User: The target is a guanylyl cyclase from Gammaproteobacteria.

Target sequence: MYGLINKAMQSMICEKFGDEQWDRIQAASGVPEDSFLTMRSYDDAITYDLVGAAAEVLGAPVDDCLKMFGEYWVLETAAKSYGPLMNASGDTMVEFLGNMNALHDRITGTFLDYVPPEFEVEELGDQRHRIHYISKRQGLVPFVVGLLSGLSQRFNSELEIHHQEQLDVEHGTHAIFEVSIR

Starting minibinder: HLENLTPEERELEEELGDAEEEAREVMIKVAKLLGLNPGAVFFWYGMMMAFAGDEDEDPNDELEEAARKFLKGQRRFLEIFKELLEELEEEANQ

Modelled complex:
């Protein structure tokens, strides 16, 4: 993963739990880096080792740490860069997700040599939706739950996940969420 | 967290910020012509850049080569948005 992920995780730990907890988590992870470069690629194991150590030191499940990080990504990392733009148009969370679909569909039909993570939202009626997450990476489904939770908070929406399943695919993950967004 | 960076590393991080500002202007124009929330376009871009897997990535690369590879990936998304912008502007003029 690019170092911007590891930088955001370090920032979250420092801001929520303090520098002493970061020092303990870094030490427990066995990760030698004490700083990360946005543009440098790091082995995915570094990110997973940091999350595993955070879970151990904080006494929380790994999935809860990943969810907390997904929420932080939306509410702090993205918000610092373009938060005012997210809310300026008066969109609902559902309209925001639909905008991402529209962009994704326009791009993927044109540029065939990219295989980006897919994030698609189907409308099922009655404020229900089916969300697809497709990625080359594994183990990040709780982070996506955190992203959805963060978006619901940003847009003052009520999110309820009724069903979640994960399909192991060759070279990646396909996660399916059935949700209500009110 | 800049405190742990060398002067060279800090300069490259600043150059990355300048390149992101250029991309930002193009993405805002694309969003407006598509009738999309600009925040959704930036969120999509941020997700693509954060979780991009690339076969060219090598943790052992020298800093300049690592920066070149990252900026190459960023330029690829920027070219996508520039090409889309050109198409949309042509459609609007017809």
């Amino acid at each position: 993963m690019y170092g911007l992920i590891n930088k955001a995780m370090q920032s979250m730990i420092c801001e929520k739990f303090g520098d002493e907890q970061w020092d303990r988590i870094q030490a427990a992870s066995g990760v030698p880096e004490d700083s990360f470069l946005t543009m440098r690629s790091y082995d995915d194991a570094i990110t997973y080792d940091l999350v595993g150590a955070a879970a151990e030191v904080l006494g929380a499940p790994v999935d809860d740490c990943l969810k907390m990080f997904g929420e932080y990504w939306v509410l702090e990392t993205a918000a610092k860069s373009y938060g005012p733009l997210m809310n300026a148009s008066g969109d609902t969370m559902v309209e925001f997700l639909g905008n991402m679909n529209a962009l994704h569909d326009r791009i993927t039909g044109t540029f065939l040599d990219y295989v980006p993570p897919e994030f698609e939202v189907e409308e099922l009626g009655d404020q229900r939706h089916r969300i697809h997450y497709i990625s080359k990476r594994q183990g990040l489904v709780p982070f996506v739950v955190g992203l959805l939770s963060g978006l619901s908070q940003r847009f003052n929406s009520e999110l309820e996940i009724h069903h979640q399943e994960q399909l192991d695919v060759e070279h990646g993950t396909h996660a399916i969420f059935e949700v209500s967004i009110r | 967290h800049l405190e742990n960076l060398t002067p060279e590393e800090r300069e490259l991080e600043e150059e990355l910020g300048d390149a992101e500002e250029e991309a930002r202007e193009v993405m805002i124009k694309v969003a407006k012509l598509l009738g999309l929330n600009p925040g959704a376009v930036f969120f999509w871009y941020g997700m693509m850049m954060a979780f991009a897997g690339d076969e060219d990535e090598d943790p052992n690369d020298e800093l300049e080569e690592a920066a070149r590879k990252f900026l190459k990936g960023q330029r690829r998304f920027l070219e996508i948005f520039k090409e889309l912008l050109e198409e949309l502007e042509e459609e609007a003029n017809q």

All structures and binding effects here are computed, not measured.

What does Leu36→Asp do in the binder?

Expert: Predicted affinity falls sharply. Leu36 sits in a loop against the target's Asn99 and Leu103, and with Asp the binder has no reliable placement. Burying a charge against leucine is probably costly.

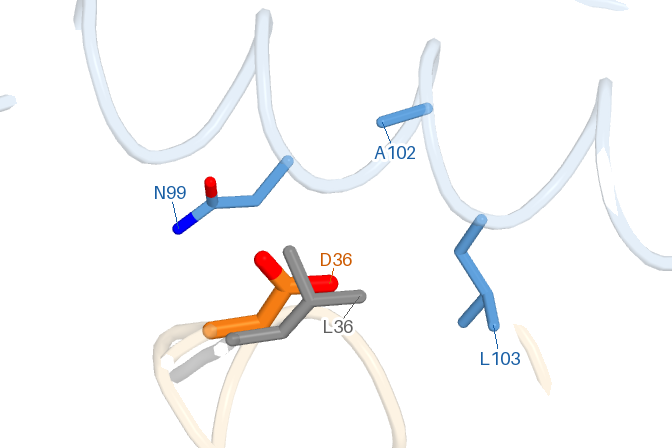
Leu36→Asp beside target Asn99, Ala102 and Leu103, with the old side chain gray, the new one orange and the target blue. Dashes in these pictures mark polar contacts in a single prediction; the text follows the consensus of the predictions, so the two can differ.

User: What about Asn37→Leu with Pro59→Thr?

Expert: This pair of loop changes is disfavored by the calculation. Asn37 hydrogen-bonds to the target's Ser89, Asp91 and Met86 backbone. Leu packs nearby but keeps only the backbone bond to target Asn99, while Thr59 settles against target Tyr42 and Asp43. The lost polar network is the likelier cause, though neither change is isolated.

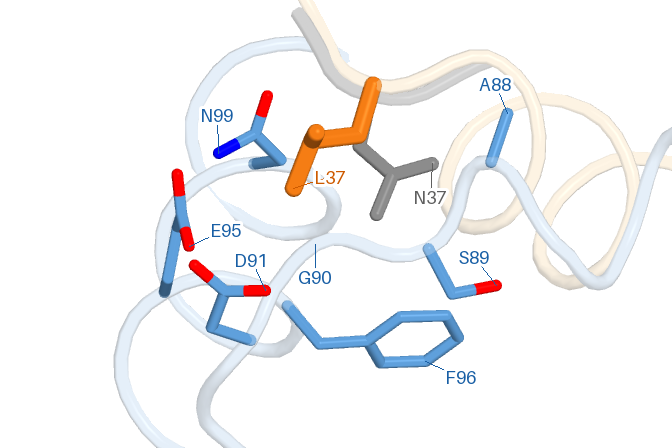
Asn37→Leu near target Ser89, Asp91 and Asn99.

User: And Phe42→His?

Expert: It comes out behind in the prediction. Both rings reach from helix 2 to the target's Tyr82 and Leu85, but the smaller, more polar histidine probably suits that hydrophobic patch less well. Binder Arg24 also loses its hydrogen bond to the target's Ser81 backbone.

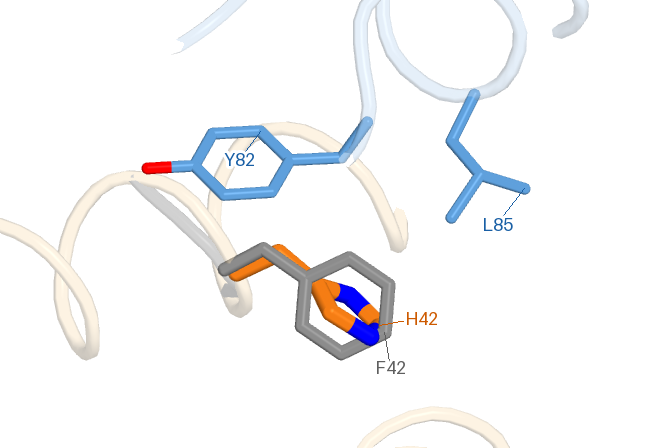
Phe42→His against target Tyr82 and Leu85.

User: How does Asp61→Glu with Ala67→Arg fare?

Expert: Predicted affinity stays about the same. Loop position 61 loses a backbone hydrogen bond to target Arg40, and position 67 in helix 3 loosens from target Met39. New backbone bonds from binder Gly53 and Asp54 to target Arg137 and Ser41 may compensate.

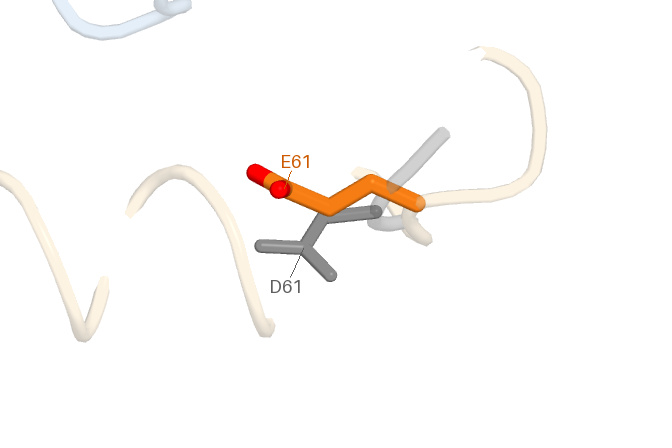
Asp61→Glu, with no target residue near enough to draw.

User: What happens with Glu9→Asp, Arg76→Tyr and Ile80→Arg?

Expert: Predicted affinity falls. In helix 3, Tyr76 still touches target Asp113 and Tyr114 but lacks arginine's salt bridge and hydrogen bond to them. Ile80 lies against target Ile107, Phe111 and Tyr114, whereas Arg80 meets Thr110 and Phe111. In helix 1, Asp9 loses hold of target Leu37. Any of these losses could contribute.

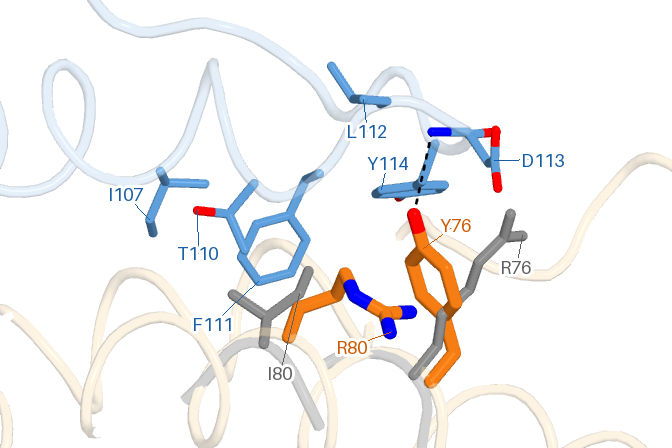
Arg76→Tyr and Ile80→Arg near target Ile107, Phe111, Asp113 and Tyr114.

User: And a mutant with Val41→Phe, Trp44→Leu and Glu87→Gln?

Expert: It is strongly disfavored by the calculation, which finds no dependable bound arrangement. Val41 and Trp44 in helix 2 cover target Leu103, Trp44 also reaches target Ile107, and Glu87 pairs with target Arg106. Crowding at 41, a cavity at 44 and the missing charge are all plausible causes.

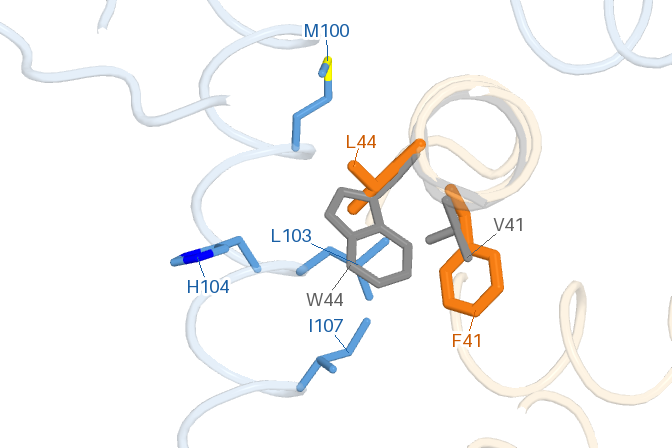
Trp44→Leu and Val41→Phe near target Leu103, His104 and Ile107.

User: What about Ala40→Gln, Phe42→Trp and Glu83→Val?

Expert: This mutant comes out far behind in the prediction, with no convincing complex. Originally, Ala40 fits against target Phe96 and Asn99, Phe42 against target Tyr82 and Leu85, and Glu83 against target Phe111. Larger side chains on helix 2 may overfill the interface, but no single change can be blamed.

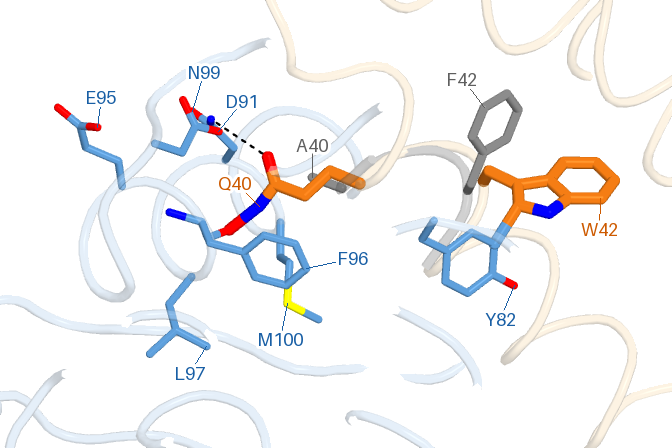
Ala40→Gln and Phe42→Trp near target Tyr82, Phe96 and Asn99.

User: How about His1→Asn, Leu12→Glu and Phe70→Asp?

Expert: The prediction is about level, so the start remains the working design. Position 1 only grazes the target either way. Glu12 trades packing on target Met39 for a salt bridge with target Arg40, which may offset the loss of Phe70's contacts with target Tyr2 and Met39.

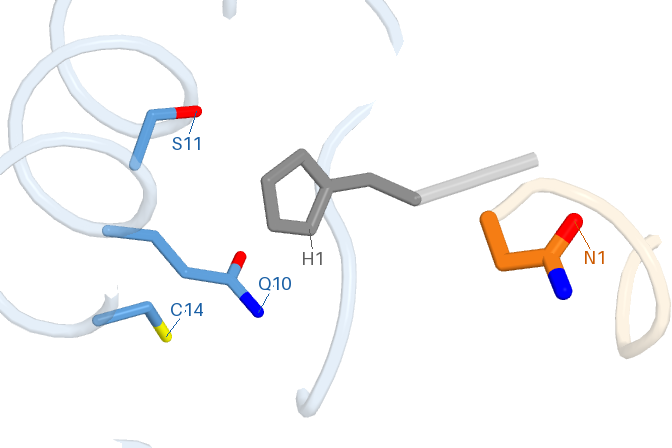
His1→Asn near target Gln10, Ser11 and Cys14.

User: What does Leu34→Met do?

Expert: Predicted affinity rises, and this becomes the working design. Leu34 in helix 1 hardly reaches the target's Leu103 and Arg106, while Met rests against both. Its longer, flexible side chain probably closes a gap beside the hydrophobic patch.

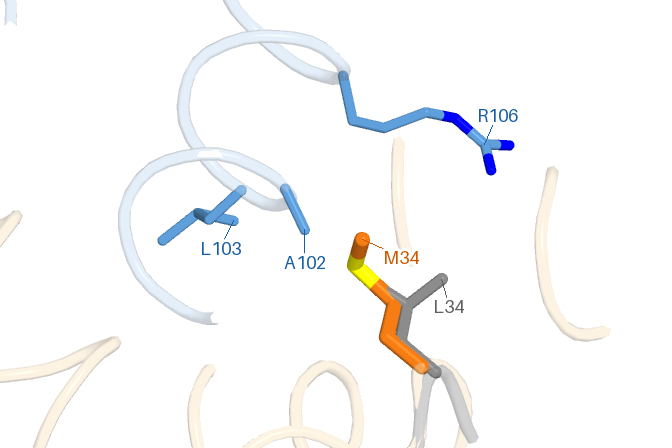
Leu34→Met near target Ala102, Leu103 and Arg106.

User: And Phe70→His with Gly73→His on top of that?

Expert: The pair is favored by the calculation and joins the working design. In helix 3, His70 keeps phenylalanine's contacts with target Tyr2 and Met39, and His73 reaches that tyrosine where glycine makes no stable contact. Binder Asp56 also gains a hydrogen bond to it. Fuller enclosure of the tyrosine may explain the gain, though the credit belongs to the pair.

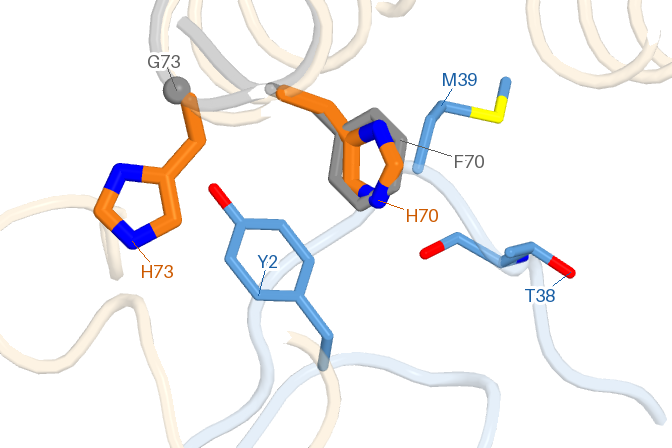
Phe70→His and Gly73→His near target Tyr2, Thr38 and Met39.

User: What about Leu12→Tyr?

Expert: Predicted affinity is essentially unchanged, and Leu stays. In this design Leu12 only brushes target Met39, and Tyr makes firmer contact. Losses elsewhere, including binder Asp54's salt bridge with target Lys136, may cancel that.

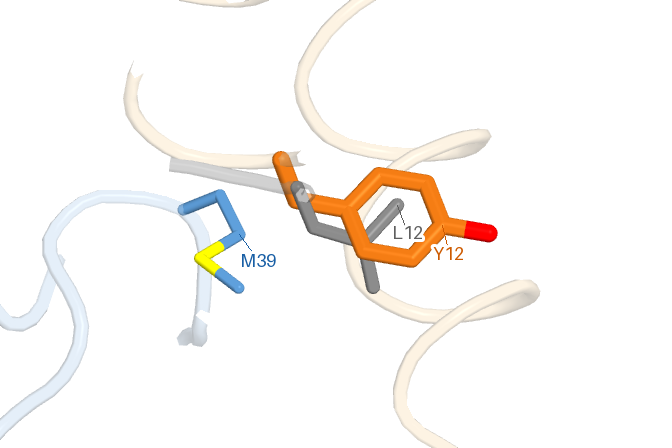
Leu12→Tyr beside target Met39.

User: How does Glu57→Ala with Ala67→Leu fare?

Expert: It comes out about even in the prediction and is not kept. Loop residue Glu57 touches target Ser41, Tyr42 and Asp43, so Ala removes a likely repulsion from that aspartate but also most of the packing. Ala67 skims target Met39, and Leu67 finds no lasting partner.

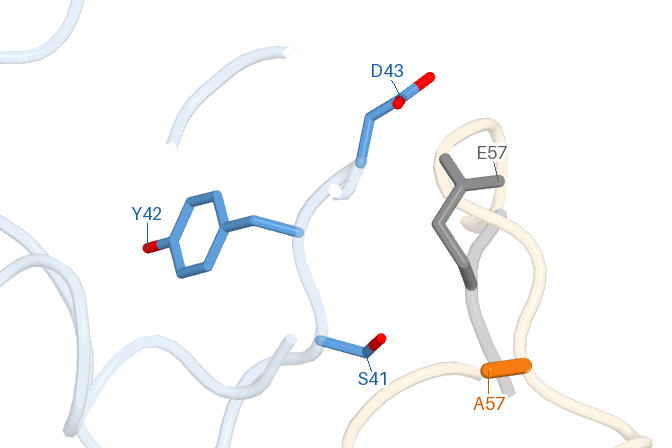
Glu57→Ala near target Ser41, Tyr42 and Asp43.

User: And Phe43→Val with Ala66→Val?

Expert: The calculation has no clear preference, so the working design stands. Val43 in helix 2 keeps target Phe96 and Met100 but gives up Trp73, Val74, Ala78 and Tyr82, and Val66 loses alanine's contact with target Arg40. The binder shifts, and its Trp44 gains target Met100 and His104. That may compensate, but the contacts do not fully explain the tolerance.

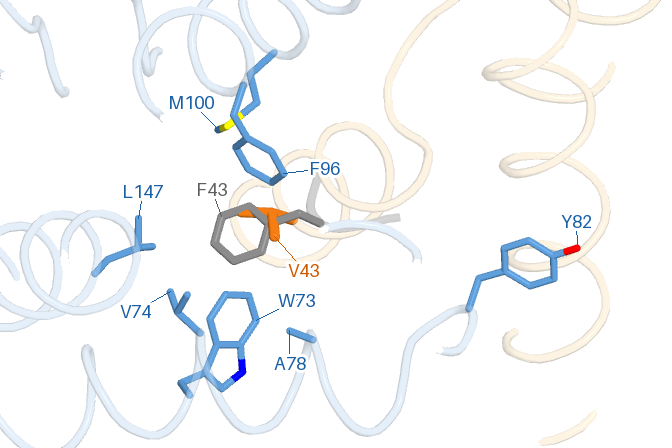
Phe43→Val among target Trp73, Val74, Tyr82, Phe96 and Met100.

User: What about Glu57→Ala, Ala67→Leu and Phe77→Trp together?

Expert: This mutant comes out ahead in the prediction, and all three changes enter the working design. The first two are neutral as a pair and again make little contact, which points to Trp77, at least in their company. Phe77 in helix 3 lies against target Tyr114, while Trp meets target Leu112. The larger ring may seat the binder better, as binder Trp44 also gains target His104 and binder His70 bonds to the target's Met39 backbone.

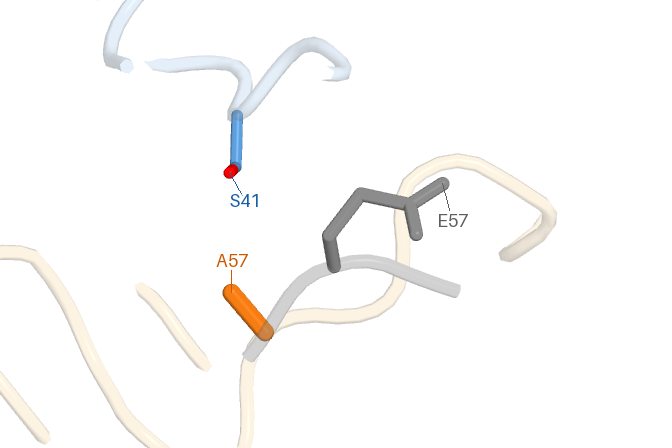
Glu57→Ala near target Ser41, with the old binder laid onto the new pose.

User: What does Glu62→Thr do?

Expert: Predicted affinity holds steady, and Glu stays. Neither side chain makes a persistent target contact from this loop, which probably explains the indifference.

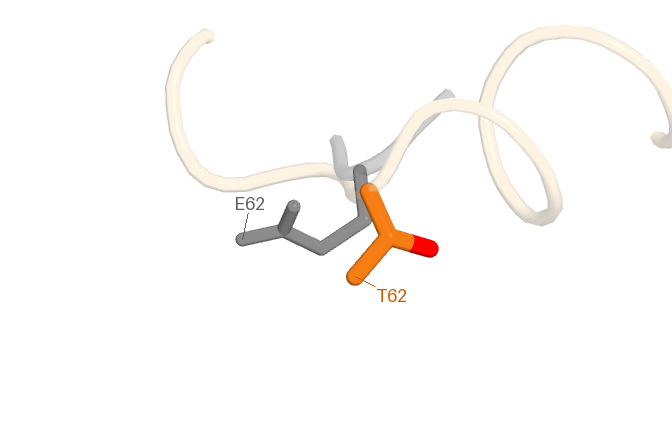
Glu62→Thr, with no target residue within drawing distance.

User: And Leu63→Glu, His73→Ala and Trp77→Phe?

Expert: These helix 3 changes are disfavored by the calculation. Glu63 swaps packing on target Leu37 for a salt bridge with target Arg40, Ala73 nearly loses target Tyr2, and Phe77 returns from target Leu112 to Tyr114. This fits a benefit from the rings of His73 and Trp77, though the effects are not separated.

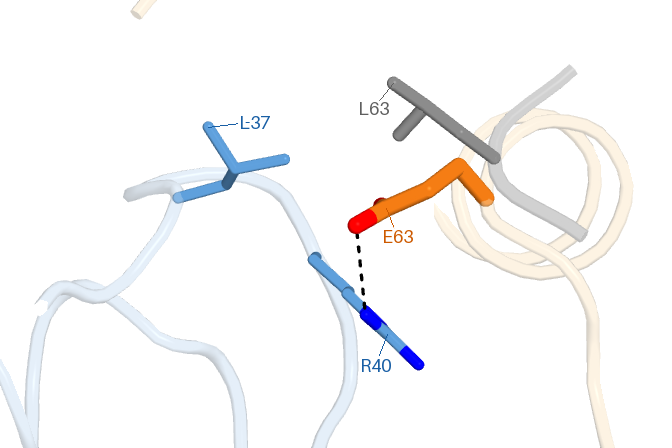
Leu63→Glu near target Leu37 and Arg40.

User: Which design is best overall?

Expert: The working design with Leu34→Met, Glu57→Ala, Ala67→Leu, Phe70→His, Gly73→His and Phe77→Trp. It comes out far ahead of the start in the prediction, with a confidently modelled interface.

Final sequence: HLENLTPEERELEEELGDAEEEAREVMIKVAKLMGLNPGAVFFWYGMMMAFAGDEDADPNDELEEALRKHLKHQRRWLEIFKELLEELEEEANQ

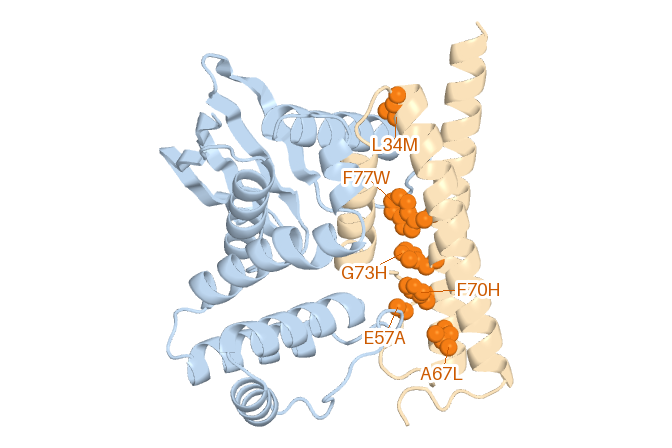
The final complex, with the target pale blue, the binder pale orange and side chains that differ from the start as orange spheres.

User: What does this target want from a binder?

Expert: The predictions favor hydrophobic cover for the target helix running from Phe96 to Ile107, supplied by binder Met34, Leu36, Ala40, Val41, Phe43 and Trp44, with binder Phe42 on target Tyr82 and Leu85. Single changes support Met at 34, Leu at 36 and Phe at 42. In helix 3, the predictions favor Trp77 against target Leu112 and the His70 and His73 pair around target Tyr2.

On the weaker evidence of combined changes, they also favor keeping binder Asn37's hydrogen bonds and the salt bridges from binder Arg76 to target Asp113 and binder Glu87 to target Arg106. Binder positions 12, 57, 61, 62 and 67 tolerate the changes tried, as does 43 with a shift in pose.

The calculations argue against a negative charge at binder position 36, a more polar ring at 42, and combinations that enlarge 40 or 41, shrink 44 or put a charge at 80.